Side-chain recognition between an antibody Fv and a HicB-like antitoxin

The starting design was an antibody Fv whose heavy chain lay across strands and loops of its target, a HicB-like antitoxin domain-containing protein, while its light chain rested mainly against a helix. Structures and outcomes alike came from computer prediction, not from an assay.

Target sequence: MSEYMISINIEHLDEGGYRATSDSIQGLIAQGRTIAETMEIAQDVAKKLIESYFEHGDPLPEQMVPSTRLIKNIRIPVSVTV

Starting design, numbered sequentially along each chain: VH: QITLKESGPTLVKPTQTLTLTCTFSGFLLATDEVDVSWIRQPPGKALEWLASIFYNDKKVYNPSLKSRLTVTKDTSKNQVVLTMTNMDPVDTATYYCARLSWQRFAYWGQGTLVTVSS VL: DIQMTQSPSSLSTSVGDRVTITCRASQPISSNLAWYQQKPGKAPKLLIYDASSLQSGVASRFSGSGSGTDFTFTISSLQPEDVATYFCQQTLMPPFTFGQGTKLEIK

Predicted starting complex, target first:
Amino acid sequence: MSEYMISINIEHLDEGGYRATSDSIQGLIAQGRTIAETMEIAQDVAKKLIESYFEHGDPLPEQMVPSTRLIKNIRIPVSVTV
Amino acid sequence: QITLKESGPTLVKPTQTLTLTCTFSGFLLATDEVDVSWIRQPPGKALEWLASIFYNDKKVYNPSLKSRLTVTKDTSKNQVVLTMTNMDPVDTATYYCARLSWQRFAYWGQGTLVTVSS
Amino acid sequence: DIQMTQSPSSLSTSVGDRVTITCRASQPISSNLAWYQQKPGKAPKLLIYDASSLQSGVASRFSGSGSGTDFTFTISSLQPEDVATYFCQQTLMPPFTFGQGTKLEIK
Repeated sequence: MSEYMISINIEHLDEGGYRATSDSIQGLIAQGRTIAETMEIAQDVAKKLIESYFEHGDPLPEQMVPSTRLIKNIRIPVSVTV
Repeated sequence: QITLKESGPTLVKPTQTLTLTCTFSGFLLATDEVDVSWIRQPPGKALEWLASIFYNDKKVYNPSLKSRLTVTKDTSKNQVVLTMTNMDPVDTATYYCARLSWQRFAYWGQGTLVTVSS
Repeated sequence: DIQMTQSPSSLSTSVGDRVTITCRASQPISSNLAWYQQKPGKAPKLLIYDASSLQSGVASRFSGSGSGTDFTFTISSLQPEDVATYFCQQTLMPPFTFGQGTKLEIK
């Protein structure tokens, strides 16, 4: 099992919701209702693309290996009802 | 109201290049955030997505056809243009332009049948 | 690519009957599925999005359900104007792919 780090761009759309794209993974396009949902969909789409690209020698995103015990300062979206 | 209309040749010969134009009314490509796709349907067969061009000029192509497709935007004419090279009789289909929204298509042009034969 | 497979390929039923059409995705797509109606010589009409949400202006007899890989489209009581071909689309990711369609007729 390998874990990959990907970088995505998320933008708010005039029609509502958010679109994720990636500079490093061509063809990554996902859309969701919140930033959190969009990230979840983008992760699923990236998984499918990486698995498809693996056998073709396509450029792959940076692979993360668990050589460190701590990853700090990860930002996560949080939805609340206020 | 938003409308889309395809225009271009209805008959092309094998090996020729097809150029189709989608003209919009009810919005402005120059200022509105509108994404556009081209989709075709061979007679009696499933729809096939060809390409999309986003409001920010990002383009996405069907991988099976990518080497033959170019999509561009002419904001001054409020048009999107599809070019498809090396046409073959199997490319005979009705070609649609459609607005892409939430990765689905609620607004379609009427479609234009393109026949590829000698 | 994510392939979409529909069944049945054609269906003939009576006015007032309940119609059920299924769509299967070759990979899990969560609820990212749309259903379309297409009449001869016309562009498709979007009926259902996000597997179960009714598009604005679409009659309430149309509904959809499912998640993951298996999806169902239902017409609760068939009307004469519902004669058409129906097909699904996965909306998760490009290339956007469509089912081959189900031709619905009234016997």

Heavy-chain Asp35 formed a salt bridge with target Arg19, and heavy-chain Trp102 spread over the target stretches Glu15 to Gly17 and Gln31 to Arg33. Heavy-chain Phe54, Lys58 and Val60 gathered with light-chain Pro94 around target Ile29. Light-chain Leu92 and Met93 met the target helix at Val45 and Lys48. Each round was built on, and compared with, the best design so far.

In round 1, light-chain p.Met93Tyr made the modelled interaction much weaker. This CDR-L3 methionine had nestled against target Val45, Lys48 and Leu49, and the variant could not be placed reliably. A flexible, nonpolar side chain probably followed the helix surface better than a rigid ring.

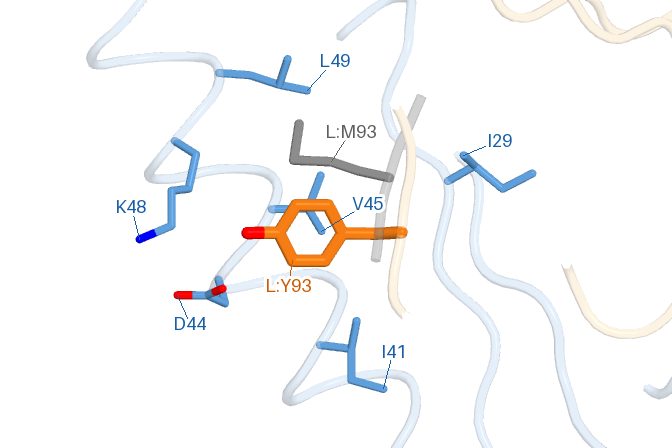
Light-chain p.Met93Tyr near target Val45, Lys48 and Leu49, with the old side chain gray, the new one orange and target residues blue. Each close-up shows one of several predicted models, with close polar atoms joined by dashes; the description keeps to bonds found in a majority of the models.

Round 2, light-chain p.Pro28Arg, left the modelled interaction essentially unchanged, and proline stayed. Both residues hydrogen-bonded to target Lys48 through the CDR-L1 backbone, which may explain why such different side chains served equally.

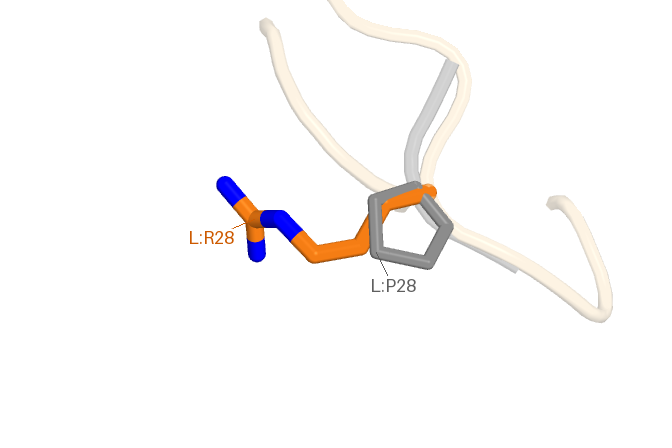
Light-chain p.Pro28Arg, with no target residue near enough to be drawn.

With light-chain p.Leu92Lys in round 3, the modelled interaction weakened sharply. The CDR-L3 leucine had lain against target Val45 and Lys48; no dependable arrangement emerged for the variant. A positive charge was plausibly unwelcome beside a nonpolar valine and another lysine.

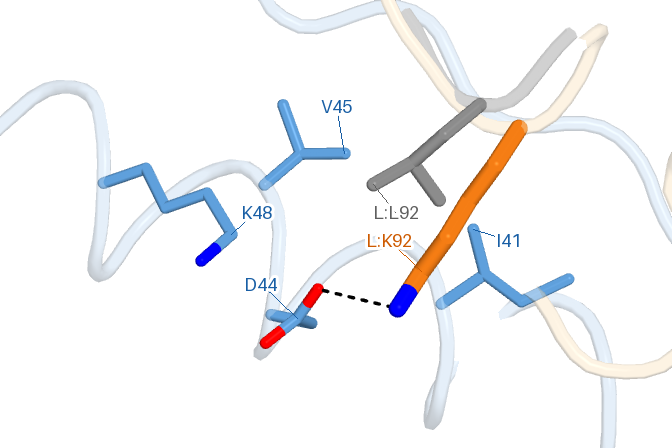
Light-chain p.Leu92Lys beside target Ile41, Asp44, Val45 and Lys48.

Round 4 introduced heavy-chain p.Phe54Ile, and the modelled interaction became far weaker. The CDR-H2 ring had spanned target Arg19 and Ile29. The variant's placement was uncertain, but a branched isoleucine, though also hydrophobic, presumably lacked the broad face needed to cover both.

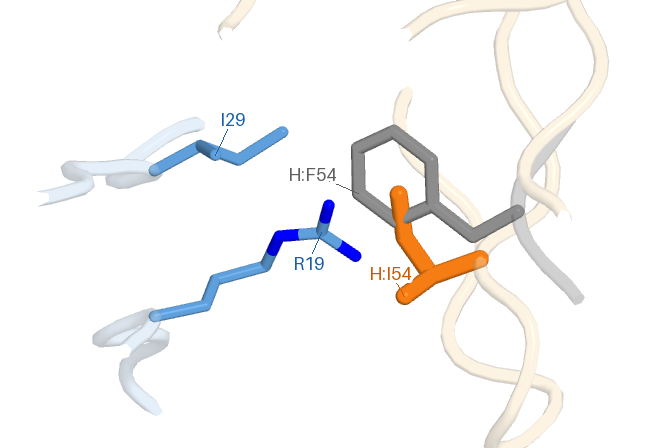
Heavy-chain p.Phe54Ile with target Arg19 and Ile29.

Heavy-chain p.Trp102Thr, in round 5, greatly weakened the modelled interaction. From CDR-H3, tryptophan had covered target Glu15, Gly16, Gly17, Gln31, Gly32 and Arg33, its backbone hydrogen-bonding to Glu15. The variant found no convincing fit. Glycines leave backbone exposed for a flat ring to lie on, and threonine was probably too small to cover that surface.

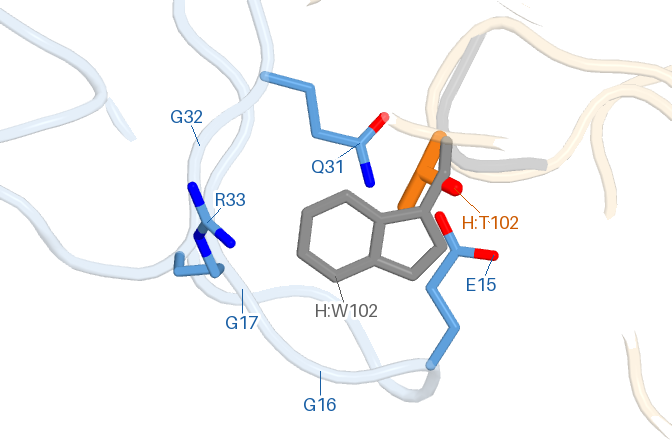
Heavy-chain p.Trp102Thr, overlaid on the earlier pose, with target Glu15 to Gly17 and Gln31 to Arg33.

Round 6 combined heavy-chain p.Asp35Trp + p.Lys58Tyr and gave a much weaker modelled interaction. The CDR-H1 aspartate had paired with target Arg19, while the CDR-H2 lysine had leaned on target Thr21 and Ile29. The new contacts could not be trusted. Losing the salt bridge was a plausible cause, although this round could not separate the two mutations.

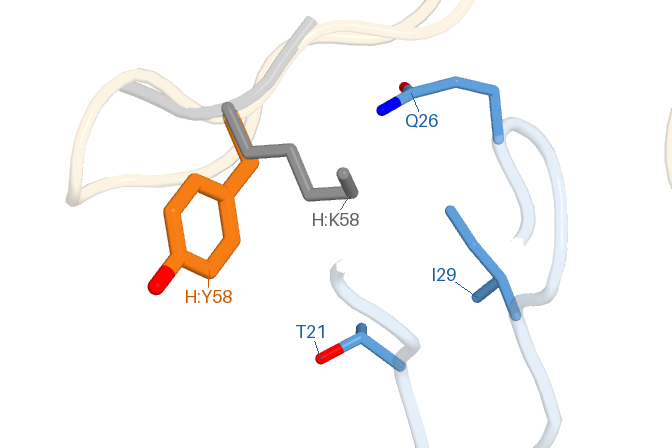
Heavy-chain p.Lys58Tyr, overlaid on the earlier pose, with target Thr21, Gln26 and Ile29.

After heavy-chain p.Glu33Tyr in round 7, the modelled interaction was far weaker. The CDR-H1 glutamate had sat against target Asp14, bringing two negative charges together. Tyrosine removed one charge, yet left the complex poorly defined, suggesting that its bulk cost more than any relief of repulsion gained.

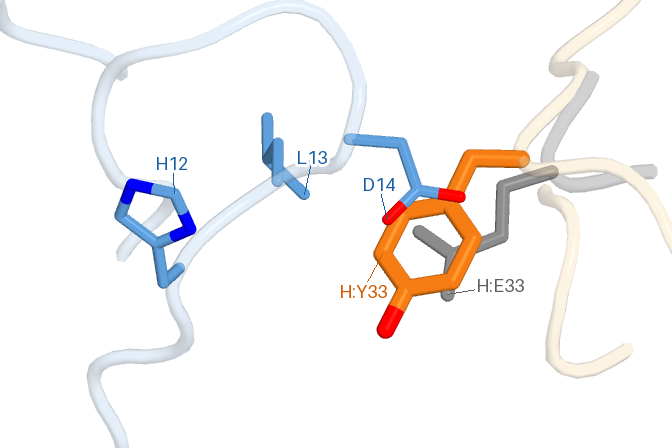
Heavy-chain p.Glu33Tyr, overlaid on the earlier pose, with target His12, Leu13 and Asp14.

In round 8, light-chain p.Pro28Tyr weakened the modelled interaction severely. Proline's backbone had hydrogen-bonded to target Lys48, and the variant's position was too uncertain to tell whether that bond survived. Since arginine had been tolerated, size alone seemed insufficient, and the contacts left the loss unexplained.

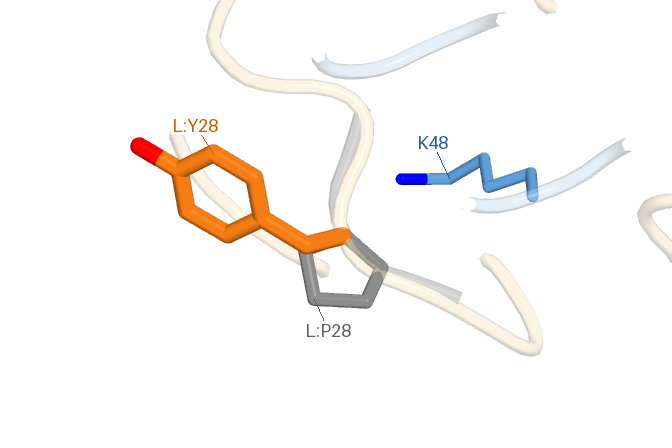
Light-chain p.Pro28Tyr, overlaid on the earlier pose, with target Lys48.

Heavy-chain p.Asp35Glu followed in round 9, with a large drop in modelled interaction strength. Glutamate kept the charge that had paired with target Arg19, but the variant had no well-defined pose. The salt bridge apparently depended on geometry precise enough for one extra methylene group to matter.

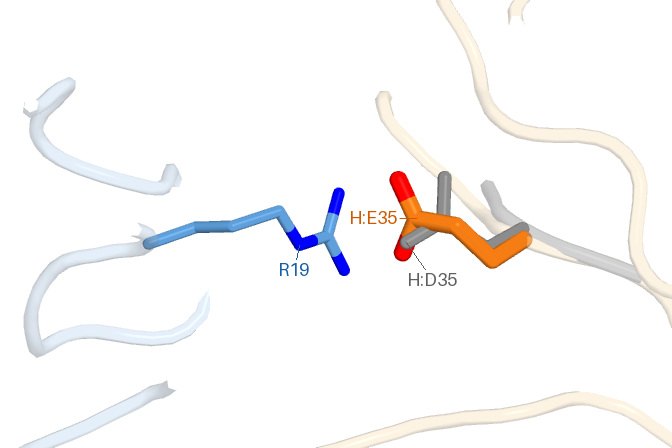
Heavy-chain p.Asp35Glu, overlaid on the earlier pose, with target Arg19.

Round 10, heavy-chain p.Lys58Ile, made the modelled interaction neither appreciably stronger nor weaker. Where lysine had rested on target Thr21 and Ile29, isoleucine only grazed Thr21, so that packing seemed to contribute little. The starting design remained the best design so far.

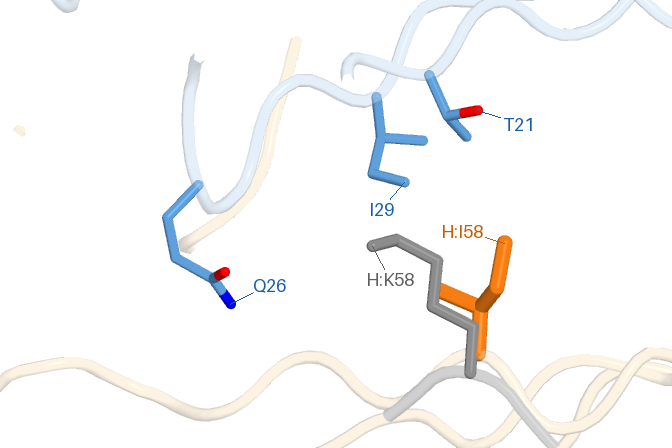
Heavy-chain p.Lys58Ile near target Thr21, Gln26 and Ile29.

In round 11, heavy-chain p.Gln103Leu strengthened the modelled interaction and was carried forward. The old and new CDR-H3 residues both lay against target Gln31, and elsewhere heavy-chain Lys58 gained a hydrogen bond to the backbone of target Gln26. Leucine may have maintained the packing without the cost of drawing a polar amide away from water.

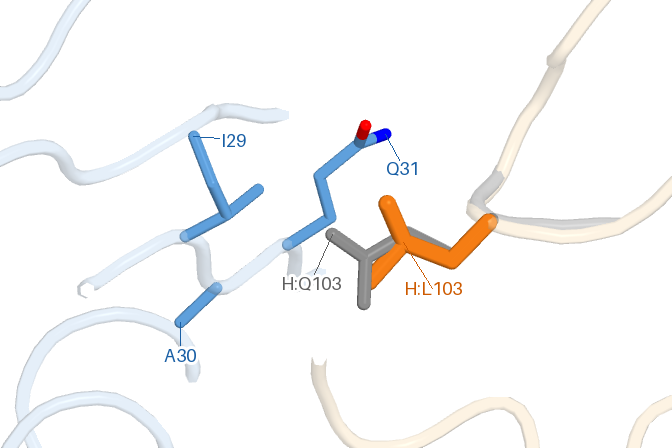
Heavy-chain p.Gln103Leu beside target Ile29, Ala30 and Gln31.

Round 12 introduced heavy-chain p.Glu33Gln; the modelled interaction grew stronger, and the mutation was kept. By this stage the glutamate both touched target Asp14 and hydrogen-bonded to its backbone. Glutamine preserved both contacts without the negative charge. Unlike tyrosine, it had nearly the same shape as glutamate, so it probably relieved repulsion without disturbing the fit.

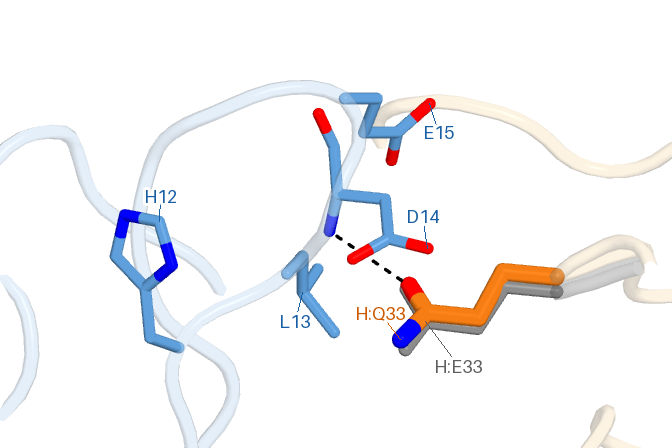
Heavy-chain p.Glu33Gln alongside target His12 to Glu15.

With heavy-chain p.Leu28Ser + light-chain p.Asn32His in round 13, the modelled interaction became stronger, and both mutations entered the best design so far. The CDR-H1 position had no persistent target contact as either leucine or serine. In CDR-L1, histidine just brushed target Ile41, where asparagine had made no lasting contact. So faint a touch hardly explained the gain, and neither mutation could be credited alone.

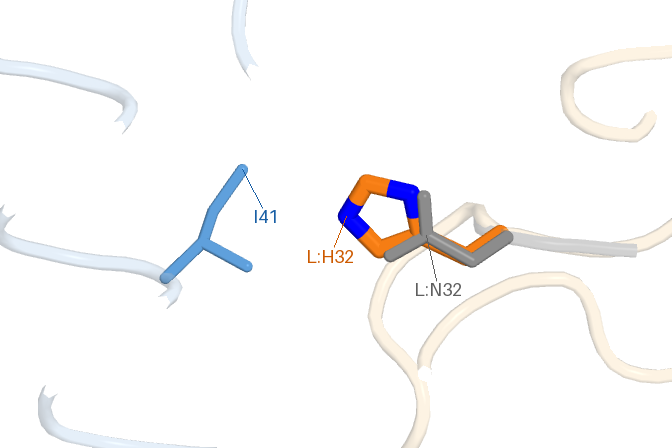
Light-chain p.Asn32His with target Ile41.

Heavy-chain p.Asp35Tyr, in round 14, produced a far weaker modelled interaction. The variant could not be positioned with confidence, and a neutral tyrosine could not reproduce the salt bridge to target Arg19. Taken with the earlier substitutions here, this suggested a need for both negative charge and short reach.

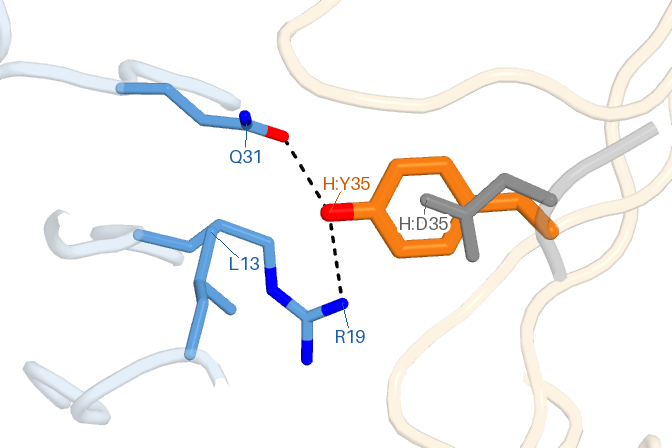
Heavy-chain p.Asp35Tyr near target Leu13, Arg19 and Gln31.

In round 15, heavy-chain p.Leu103Asn made the modelled interaction weaker, so leucine stayed. Leucine had pressed against target Gln31, whereas asparagine only skimmed it and Ile29. Neighbouring heavy-chain Trp102 gained contact with target Gln31 but lost it with Gly16. Both amides had now fared worse than leucine, pointing to a preference for nonpolar packing.

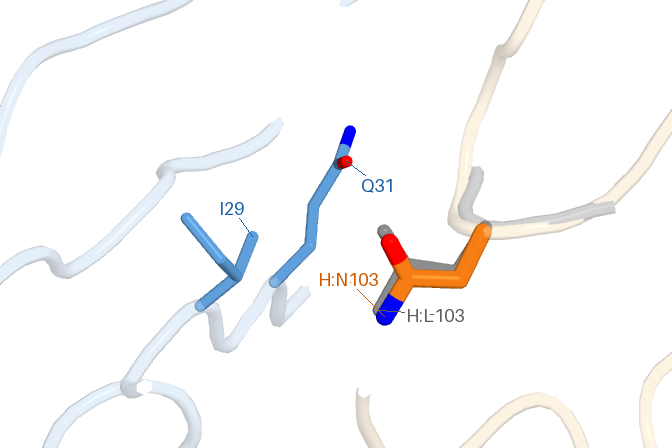
Heavy-chain p.Leu103Asn with target Ile29 and Gln31.

Round 16, light-chain p.Leu92Tyr, left the modelled interaction much weaker and was not retained. Tyrosine exchanged leucine's contacts with target Val45 and Lys48 for packing against Ile41 and a hydrogen bond to Asp44. Light-chain Ile2 and Gln27 also lost target Lys48, and heavy-chain Lys58 lost target Ile29. New hydrogen bonds joined heavy-chain Lys58 to the target Ser22 backbone and light-chain His32 to target Glu37, while heavy-chain Val60 reached target Gly27. The larger ring seemingly displaced the light chain on the helix, at a cost these additions did not repay.

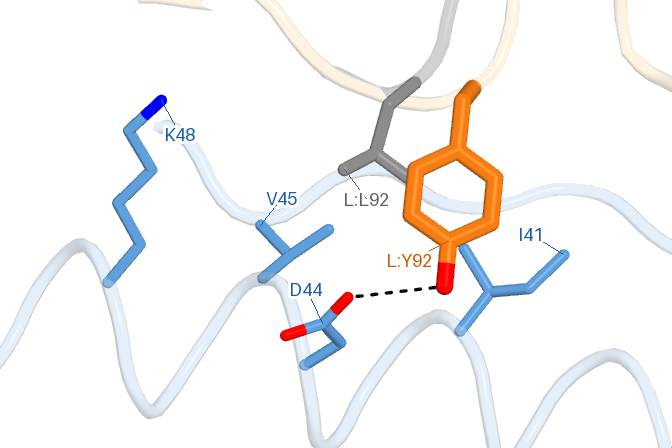
Light-chain p.Leu92Tyr beside target Ile41, Asp44, Val45 and Lys48.

The best design overall came from round 13 and carried heavy-chain p.Leu28Ser + p.Glu33Gln + p.Gln103Leu with light-chain p.Asn32His. Its modelled interaction was far stronger than that of the starting design, although the interface was predicted with only moderate confidence.

Final design: VH: QITLKESGPTLVKPTQTLTLTCTFSGFSLATDQVDVSWIRQPPGKALEWLASIFYNDKKVYNPSLKSRLTVTKDTSKNQVVLTMTNMDPVDTATYYCARLSWLRFAYWGQGTLVTVSS VL: DIQMTQSPSSLSTSVGDRVTITCRASQPISSHLAWYQQKPGKAPKLLIYDASSLQSGVASRFSGSGSGTDFTFTISSLQPEDVATYFCQQTLMPPFTFGQGTKLEIK

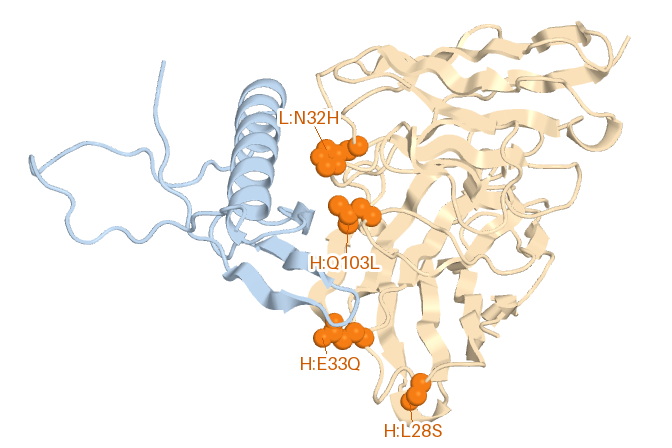
The whole final complex, with the target pale blue, the binder pale orange and side chains that differ from the start as orange spheres.

For this target, the predictions favored a short acid at heavy-chain position 35 facing target Arg19, an aromatic ring at heavy-chain 54 across target Arg19 and Ile29, and tryptophan at heavy-chain 102 over the glycine-rich patch. Against target Val45 and Lys48, they favored nonpolar, nonaromatic leucine and methionine at light-chain 92 and 93. These positions appeared to carry the interface. Around them, the preferred residues were a neutral glutamine at heavy-chain 33 beside target Asp14 and a leucine at heavy-chain 103 against target Gln31, with heavy-chain Ser28 and light-chain His32 supported only as a pair. The predictions argued against lengthening or neutralizing the salt-bridging acid, shrinking the aromatic side chains at heavy-chain 54 and 102, placing lysine at light-chain 92, or putting tyrosine at heavy-chain 33 or light-chain 28, 92 or 93.